# Building a nanobody against a YdeI/OmpD-associated protein

A tryptophan on the surface of a strand is the most distinctive feature of this site. It stands beside other nonpolar strand residues, with a helical patch of aromatic and basic side chains close by. The target is a bacteriocin-protection, YdeI/OmpD-associated protein from Chitinophagaceae, and the sequence may be one domain of it. The binder is a nanobody (VHH). Its structures and the outcomes of its swaps are all computed, not measured: they are a model's likely but untested predictions.

Target sequence: MIAFSALIDKFGQMGEKTGWTYVLVPQEIAQQIKPDTRKSFRVKGKLNSVTINSVALMPMGGGDFILVLNANMRKQLKQPVGSTISLQLEEDTRPLTLPEDLLECLEDEPLAKANFFALPPSHRQYYGRWIEETKTETTRTKRIAQTITALAKNQDYGAMIRENKKQA

Starting nanobody: QVQLQESGGGLVQAGGSLRLSCAASGISITDFDVAWYRQTPGKQRERIAIIDTRGITDYVDSVKGRFTISRDDAKNTMYLQMNSLIPEDTAVYYCNLGLMYDGEYIDFWGRGTQVTVSS

Predicted structure:
Amino acid sequence: MIAFSALIDKFGQMGEKTGWTYVLVPQEIAQQIKPDTRKSFRVKGKLNSVTINSVALMPMGGGDFILVLNANMRKQLKQPVGSTISLQLEEDTRPLTLPEDLLECLEDEPLAKANFFALPPSHRQYYGRWIEETKTETTRTKRIAQTITALAKNQDYGAMIRENKKQA
Amino acid sequence: QVQLQESGGGLVQAGGSLRLSCAASGISITDFDVAWYRQTPGKQRERIAIIDTRGITDYVDSVKGRFTISRDDAKNTMYLQMNSLIPEDTAVYYCNLGLMYDGEYIDFWGRGTQVTVSS
Repeated sequence: MIAFSALIDKFGQMGEKTGWTYVLVPQEIAQQIKPDTRKSFRVKGKLNSVTINSVALMPMGGGDFILVLNANMRKQLKQPVGSTISLQLEEDTRPLTLPEDLLECLEDEPLAKANFFALPPSHRQYYGRWIEETKTETTRTKRIAQTITALAKNQDYGAMIRENKKQA
Repeated sequence: QVQLQESGGGLVQAGGSLRLSCAASGISITDFDVAWYRQTPGKQRERIAIIDTRGITDYVDSVKGRFTISRDDAKNTMYLQMNSLIPEDTAVYYCNLGLMYDGEYIDFWGRGTQVTVSS
């Protein structure tokens, strides 16, 4: 596990309306976590006292990476932009798991299955997390059906979410 | 600092072609969906073309068959080839990177480039 400190920053003019909060993971730190990496990879560990799992580091193009602080991380951290936080990170090499019931349903839907496994692993996990966050079997079953329908027409995750919102 | 810089806009006669480029710096486009939007005065910004990380494309009907989106991840650049232009294509064109990250939509926008199609 690699320990370092980083400043909470916000994307400049690009995020002026919907600013994106992040921390920089310098190349030298990223190489200690995962040598010879130029593509995104998953990390686990802590941001201050907040535990994180399966969080993607995204490449900036020069060897540096960013870790985007999502709404849940920001709520738990309670640290404003400009604060320095302590990070303890290691590569998350645990197999990406997908809902078994989704996988079973995909076996009966060849086009949806093909489109699903053509996605990068991180994009497959968008659907998996959306299904796994449900609290009832009724909602879970609905989300699996919606996922398969979207995949069958090669619809991306964001478009699926927007279309499902309109059905409410 | 992330920046998206469009180029290739300008004035063109109807029936003509333009090629827009968008160079990204400060972030790799590899994990992002890449899109082009356009906006005319008084209207909402409209996504007209998107290409995902697998290279799968989608277009709105008004540009389908005339516009081609592409990406070059090695050059960190995206493109929009615009053929058979009509005056209705006159707009400010914006490049966009988008990604759903842990239930949150992350996007970056270029500053826009004007395309004017004269009749």

Numbering runs sequentially along each chain, so it is not a standard antibody scheme. The tryptophan is the target's W20. In the starting model, the binder's I106 and F108, both in CDR3, pack on it. Elsewhere in CDR3, Y101 lies against the target's A56, M58 and V68, while M100 reaches Y126 and Y157 on the helices. CDR1 supplies D31, which hydrogen-bonds to the target's S40. Two pairs of like charges sit close together: binder R47 with target R162, and binder D33 with target D156.

## 1. G26S/Y101D

Versus the running best, here the starting design, the G26S/Y101D variant is probably the weaker binder, so it is set aside. G26, in CDR1, makes only slight contact with the target's M60. Y101, in CDR3, does much more: it packs on A56, M58 and V68 and hydrogen-bonds to the backbone of A56. The variant is not placed confidently, so its new contacts are unknown. A likely reason is that aspartate, small and charged, is a poor replacement for an aromatic ring on a nonpolar surface, though the pair does not isolate that swap.

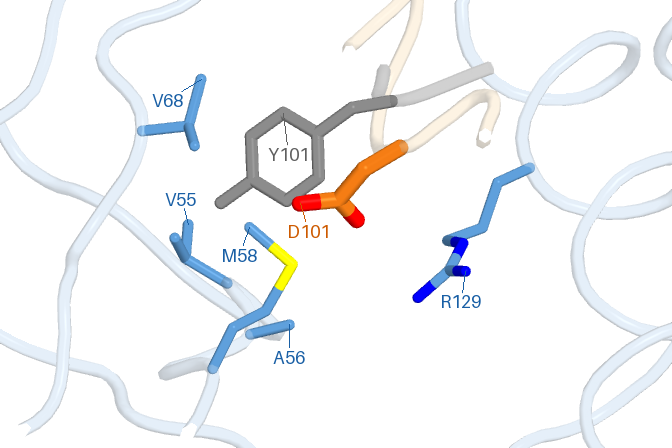
Close-up of Y101D, with the old side chain gray, the new one orange and target residues V55, A56, M58, V68 and R129 blue. The close-ups each come from a single predicted structure, whose polar contacts are dashed; some don't hold up in repeat predictions, and the text doesn't count them.

## 2. R54D/I106L

Here R54D, in CDR2, and I106L, in CDR3, are examined together. Binding to the target is predicted to be enhanced by them, and the variant becomes the running best. R54 packs on the target's L119 and hydrogen-bonds to N154; D54 makes only a light contact with P120. I106 packs on W20 and V68, and L106 keeps the W20 contact. On paper more is lost than gained, so the contacts do not explain the predicted improvement, nor do they show which swap matters.

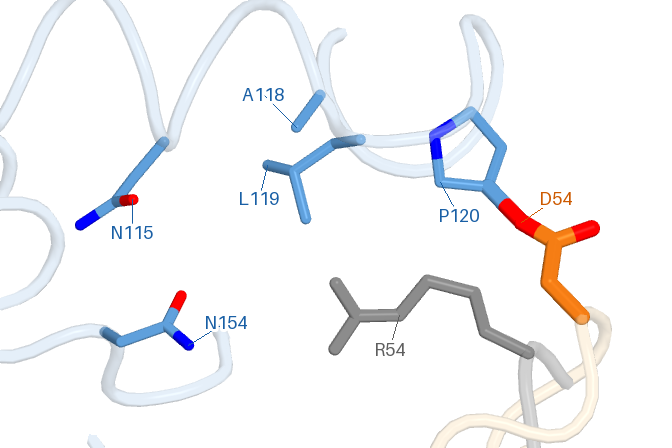
Close-up of R54D, with target residues N115, A118, L119, P120 and N154.

## 3. D31N/F108T

Seemingly, the D31N/F108T variant's affinity for the target, compared with that of the running best, is far lower. It is not carried forward. In CDR1, D31 hydrogen-bonds to the target's S40. At the far end of CDR3, F108 packs on F11, Q13 and T18. No reliable placement emerges for the variant. Threonine lacks the broad aromatic face of phenylalanine, which may account for part of the predicted loss, but D31N changes at the same time and could contribute.

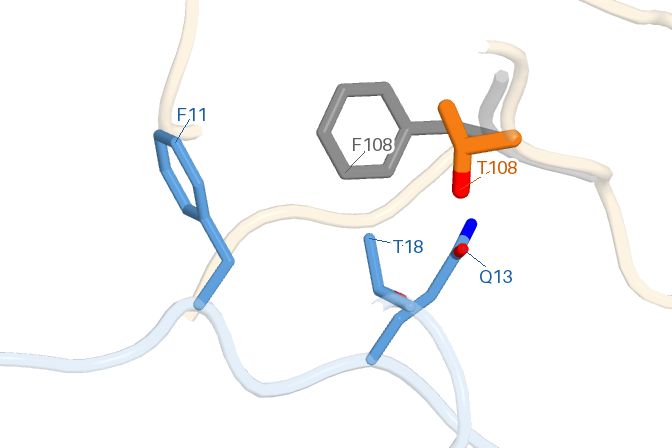
Close-up of F108T, laid onto the earlier design's pose, with target residues F11, Q13 and T18.

## 4. V34L/D102N

The V34L/D102N variant is predicted to keep the affinity of the running best, and the running best stays as it is. V34, in CDR1, has no steady target contact, and neither does L34. In CDR3, D102 packs on the target's N70 and forms a salt bridge with R129. N102 gives up that salt bridge but packs on V55, N70 and M73, and its backbone hydrogen-bonds to N70. Q1 also loses its contact with G12. Plausibly, the new packing offsets the lost charge pairing.

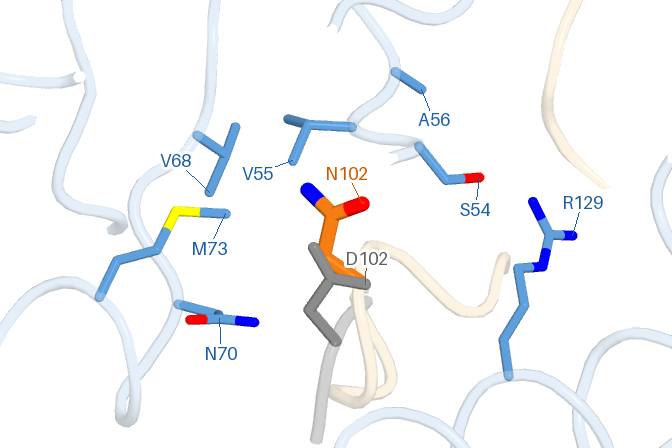
Close-up of D102N, with target residues S54, V55, A56, V68, N70, M73 and R129.

## 5. S28L/Y101M

It is the S28L/Y101M variant whose binding to the target is assessed here, and that binding is predicted to be on par with that of the running best. Neither swap is kept. In CDR1, L28 retains the backbone pairing of S28 with the target's P59 and adds packing on M60 and G61. In CDR3, M101 loses the hydrogen bond that Y101 makes to the backbone of A56, along with packing on W20 and A56, but it packs on M58 and V68. Methionine is nonpolar, which probably helps it suit this surface.

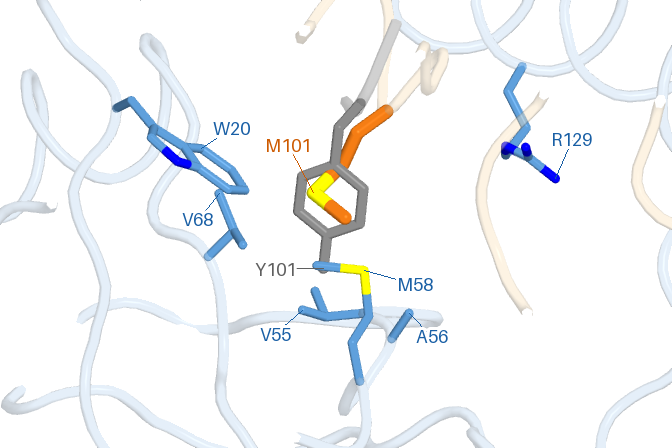
Close-up of Y101M, with target residues W20, V55, A56, M58, V68 and R129.

## 6. S28R/D31R

With S28R/D31R, both in CDR1, binding is predicted to weaken greatly, and the running best stands. S28 pairs backbone to backbone with the target's P59 and packs on it, while D31 hydrogen-bonds to S40. The model finds no trustworthy placement for the double arginine variant. One inference is that D31R hurts by replacing an acid with a large, positively charged side chain, but the two swaps cannot be separated here.

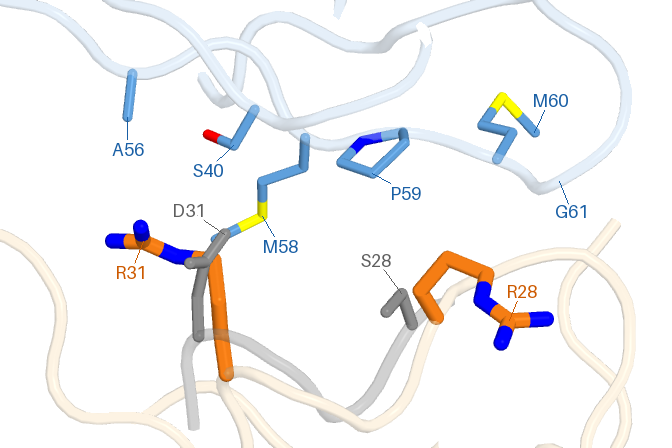
Close-up of D31R and S28R, with target residues S40, A56, M58, P59, M60 and G61.

## 7. I56R/D107E

Versus the running best, the I56R/D107E variant is probably the stronger binder, and it takes over as the running best. I56, in CDR2, has no steady target contact; R56 just reaches P120. In CDR3, D107 only grazes the target's Q13 and T18, whereas E107 forms a salt bridge with R162. Glutamate is longer than aspartate and keeps its negative charge, a likely source of the predicted gain, though I56R changes alongside it. A backbone hydrogen bond between V2 and G12 is lost along the way.

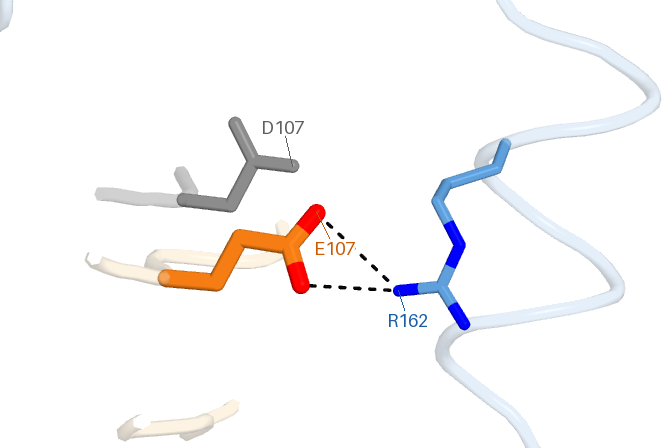
Close-up of D107E, with target residue R162.

## 8. I27V/S28T

Here I27V and S28T, neighbors in CDR1, are examined. Binding to the target is predicted to be greatly diminished by them, and they are dropped. I27 lightly touches the target's P59, M60 and I66; S28 packs on P59 and pairs with its backbone. The variant has no dependable pose to compare. Both swaps are chemically mild, and the known contacts do not explain so large a predicted loss.

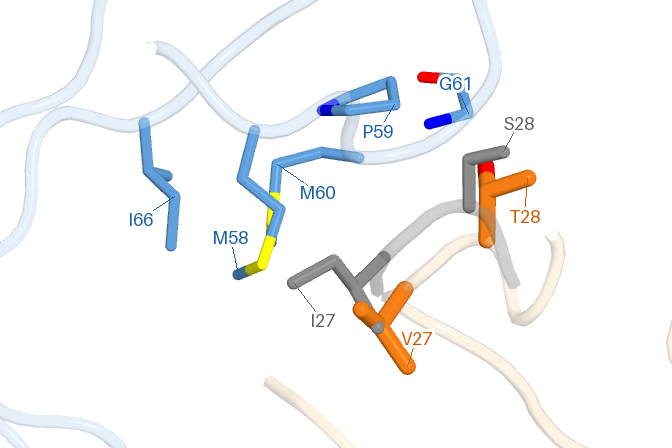
Close-up of S28T and I27V, with target residues M58, P59, M60, G61 and I66.

## 9. F32D/M100V

Seemingly, the F32D/M100V variant's affinity for the target, compared with that of the running best, is much lower, so neither swap survives. F32, in CDR1, has no steady contact in the running best. M100, in CDR3, packs on the target's Y126, W130 and Y157. The variant's own contacts cannot be read with confidence. Valine is shorter than methionine and may fill this aromatic patch less well, though F32D also adds a charge and could share the blame.

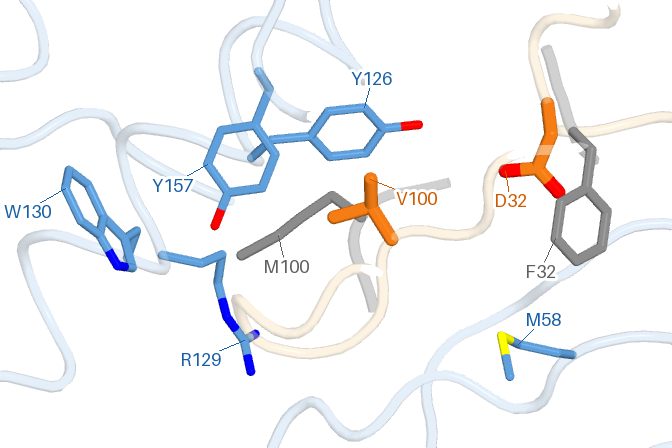
Close-up of M100V and F32D, with target residues M58, Y126, R129, W130 and Y157.

## 10. D52I/D102N

The D52I/D102N variant is predicted to gain affinity for the target, and it becomes the running best. In CDR2, D52 only brushes the target's P120, whereas I52 packs on P120 and H123. In CDR3, N102 keeps the backbone hydrogen bond to N70 that D102 makes, packs on V55 and M73, and hydrogen-bonds to R129. A nonpolar side chain probably suits P120 better than an acid does. D102N is predicted to hold steady beside V34L earlier, but this pair does not divide the credit.

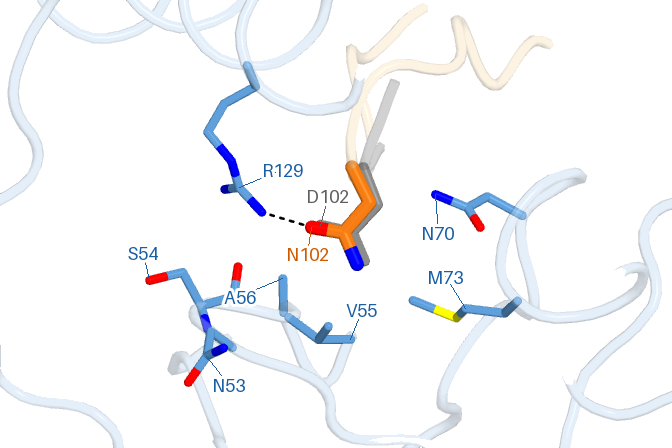
Close-up of D102N, with target residues N53, S54, V55, A56, N70, M73 and R129.

## 11. D31S/Y105D

It is the D31S/Y105D variant whose binding to the target is assessed here, and that binding is predicted to be weaker than that of the running best, which remains in place. In CDR1, D31 gives up its hydrogen bond to S40, and S31 packs on M58 instead. In CDR3, Y105 packs on the target's Y157, G158 and I161; D105 trades this for a salt bridge with R162. Nearby, Y101 loses its hydrogen bond to the backbone of A56. The new salt bridge seemingly does not make up for the combined losses.

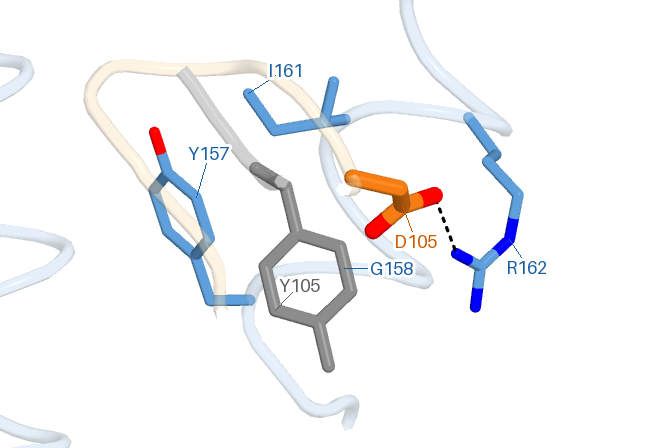
Close-up of Y105D, with target residues Y157, G158, I161 and R162.

## 12. D31T

With D31T alone, binding is predicted to weaken, and the swap is not kept. This variant isolates the CDR1 position. D31 hydrogen-bonds to the target's S40, while T31 merely packs against it. V2 gains a backbone hydrogen bond with M14, and W109 loses its contact with E16. The likely reason is that threonine lacks the acid's charge and does not replace its polar contact.

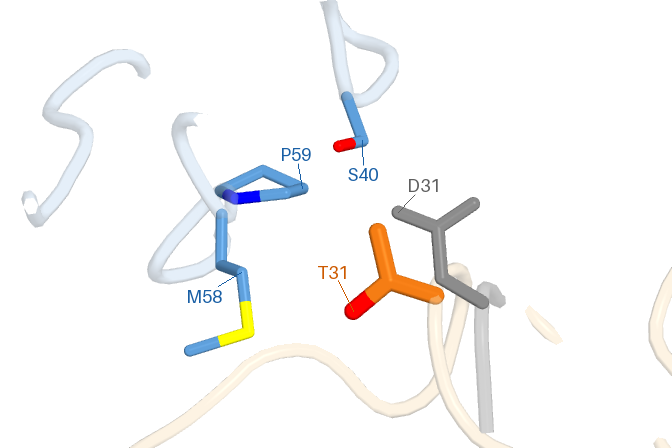
Close-up of D31T, with target residues S40, M58 and P59.

## 13. M100I

Versus the running best, the M100I variant is probably the weaker binder, and M100 stays. This is another single swap, in CDR3. M100 packs on the target's Y126, W130 and Y157; I100 keeps the two tyrosines but loses the tryptophan. Isoleucine's shorter side chain may explain that missing contact. R47 also comes close to the like-charged R162.

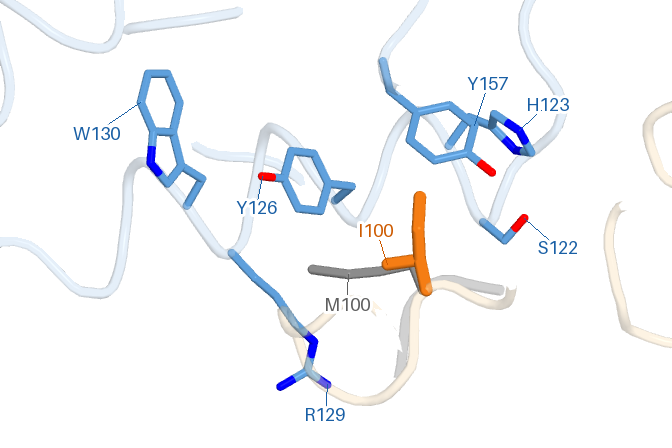
Close-up of M100I, with target residues S122, H123, Y126, R129, W130 and Y157.

## 14. M100I/Y105D

Here M100I is examined together with Y105D, also in CDR3. Binding to the target is predicted to be unaffected by the pair, and the running best does not change. I100 packs on Y126 and Y157, and its backbone hydrogen-bonds to Y126. D105 gives up packing on Y157, G158 and I161 and barely meets W20. Y37 also loses its hydrogen bond to R162. From these losses alone a drop in predicted affinity would be expected, so the contacts do not explain the steady result.

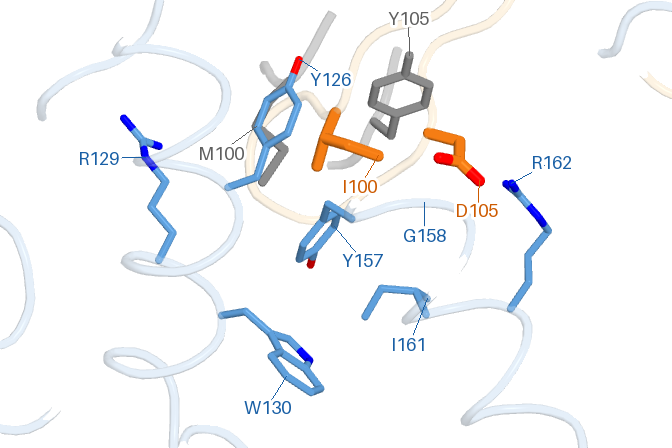
Close-up of M100I and Y105D, with target residues Y126, R129, W130, Y157, G158, I161 and R162.

## 15. L99G

Seemingly, the L99G variant's affinity for the target, compared with that of the running best, is higher, and this single CDR3 swap is carried forward. L99 packs on the target's M58; G99 has only faint contact with Y126 and Y157. Elsewhere, T30 now packs on K39, V2 gains a backbone hydrogen bond with M14, and D31 hydrogen-bonds to the backbone of S40. I52 loses H123, and R56 loses a hydrogen bond to the backbone of A118. Glycine's small size may let the surroundings settle differently, but the contacts alone do not settle the matter.

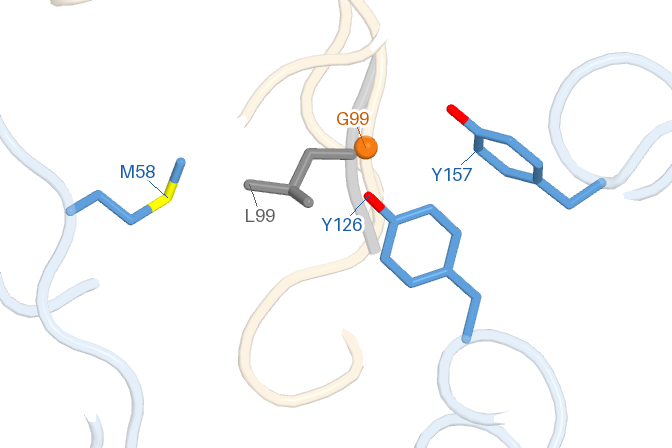
Close-up of L99G, with target residues M58, Y126 and Y157.

## The final design and what this target wants

The L99G variant is the overall best, and it is predicted to bind far better than the starting design. It combines D52I, R54D, I56R, L99G, D102N, I106L and D107E.

Final nanobody: QVQLQESGGGLVQAGGSLRLSCAASGISITDFDVAWYRQTPGKQRERIAIIITDGRTDYVDSVKGRFTISRDDAKNTMYLQMNSLIPEDTAVYYCNLGGMYNGEYLEFWGRGTQVTVSS

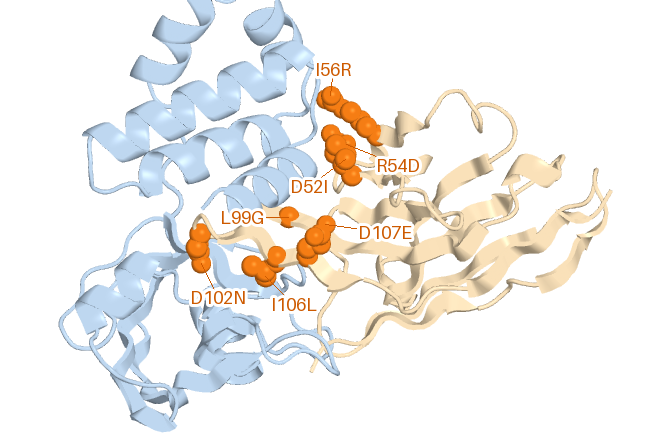
The whole final complex, with the target pale blue, the binder pale orange and the side chains that differ from the start shown as orange spheres.

The predictions, with moderate confidence in the final interface, favor a binder that rests CDR3 on the target's nonpolar strands and helical aromatics while matching charge at the edges. Around W20, L106 and F108 supply nonpolar surface; F108T appears only in a variant predicted to fare far worse. Against M58 and its neighbors, position 101 seems to want a large, largely nonpolar side chain: methionine is tolerated in the model, while aspartate comes with a predicted loss. M100 suits Y126 and W130, and isoleucine alone is predicted to bind less well there, though Y105D seems able to offset that cost.

Charge needs a partner. E107 reaches R162, and R47 now pairs with D156 in the final model. D31 is the clearest position to protect: threonine alone is predicted to weaken binding, and asparagine, serine and arginine each appear in pairs that are also predicted to bind more weakly. At 102, asparagine seems to serve at least as well as aspartate in the pairs tried, despite losing the salt bridge with R129.

In CDR2, a nonpolar residue at 52 looks suited to P120, although its benefit is not isolated from D102N. At 99, glycine is predicted to be better than leucine. Position 28 is harder to read, since leucine is tolerated in one pair while threonine and arginine appear in pairs predicted to be much weaker. What the predictions advise against is losing the acid at 31, shortening M100 without compensation, and putting a charge where Y101 meets the nonpolar strands.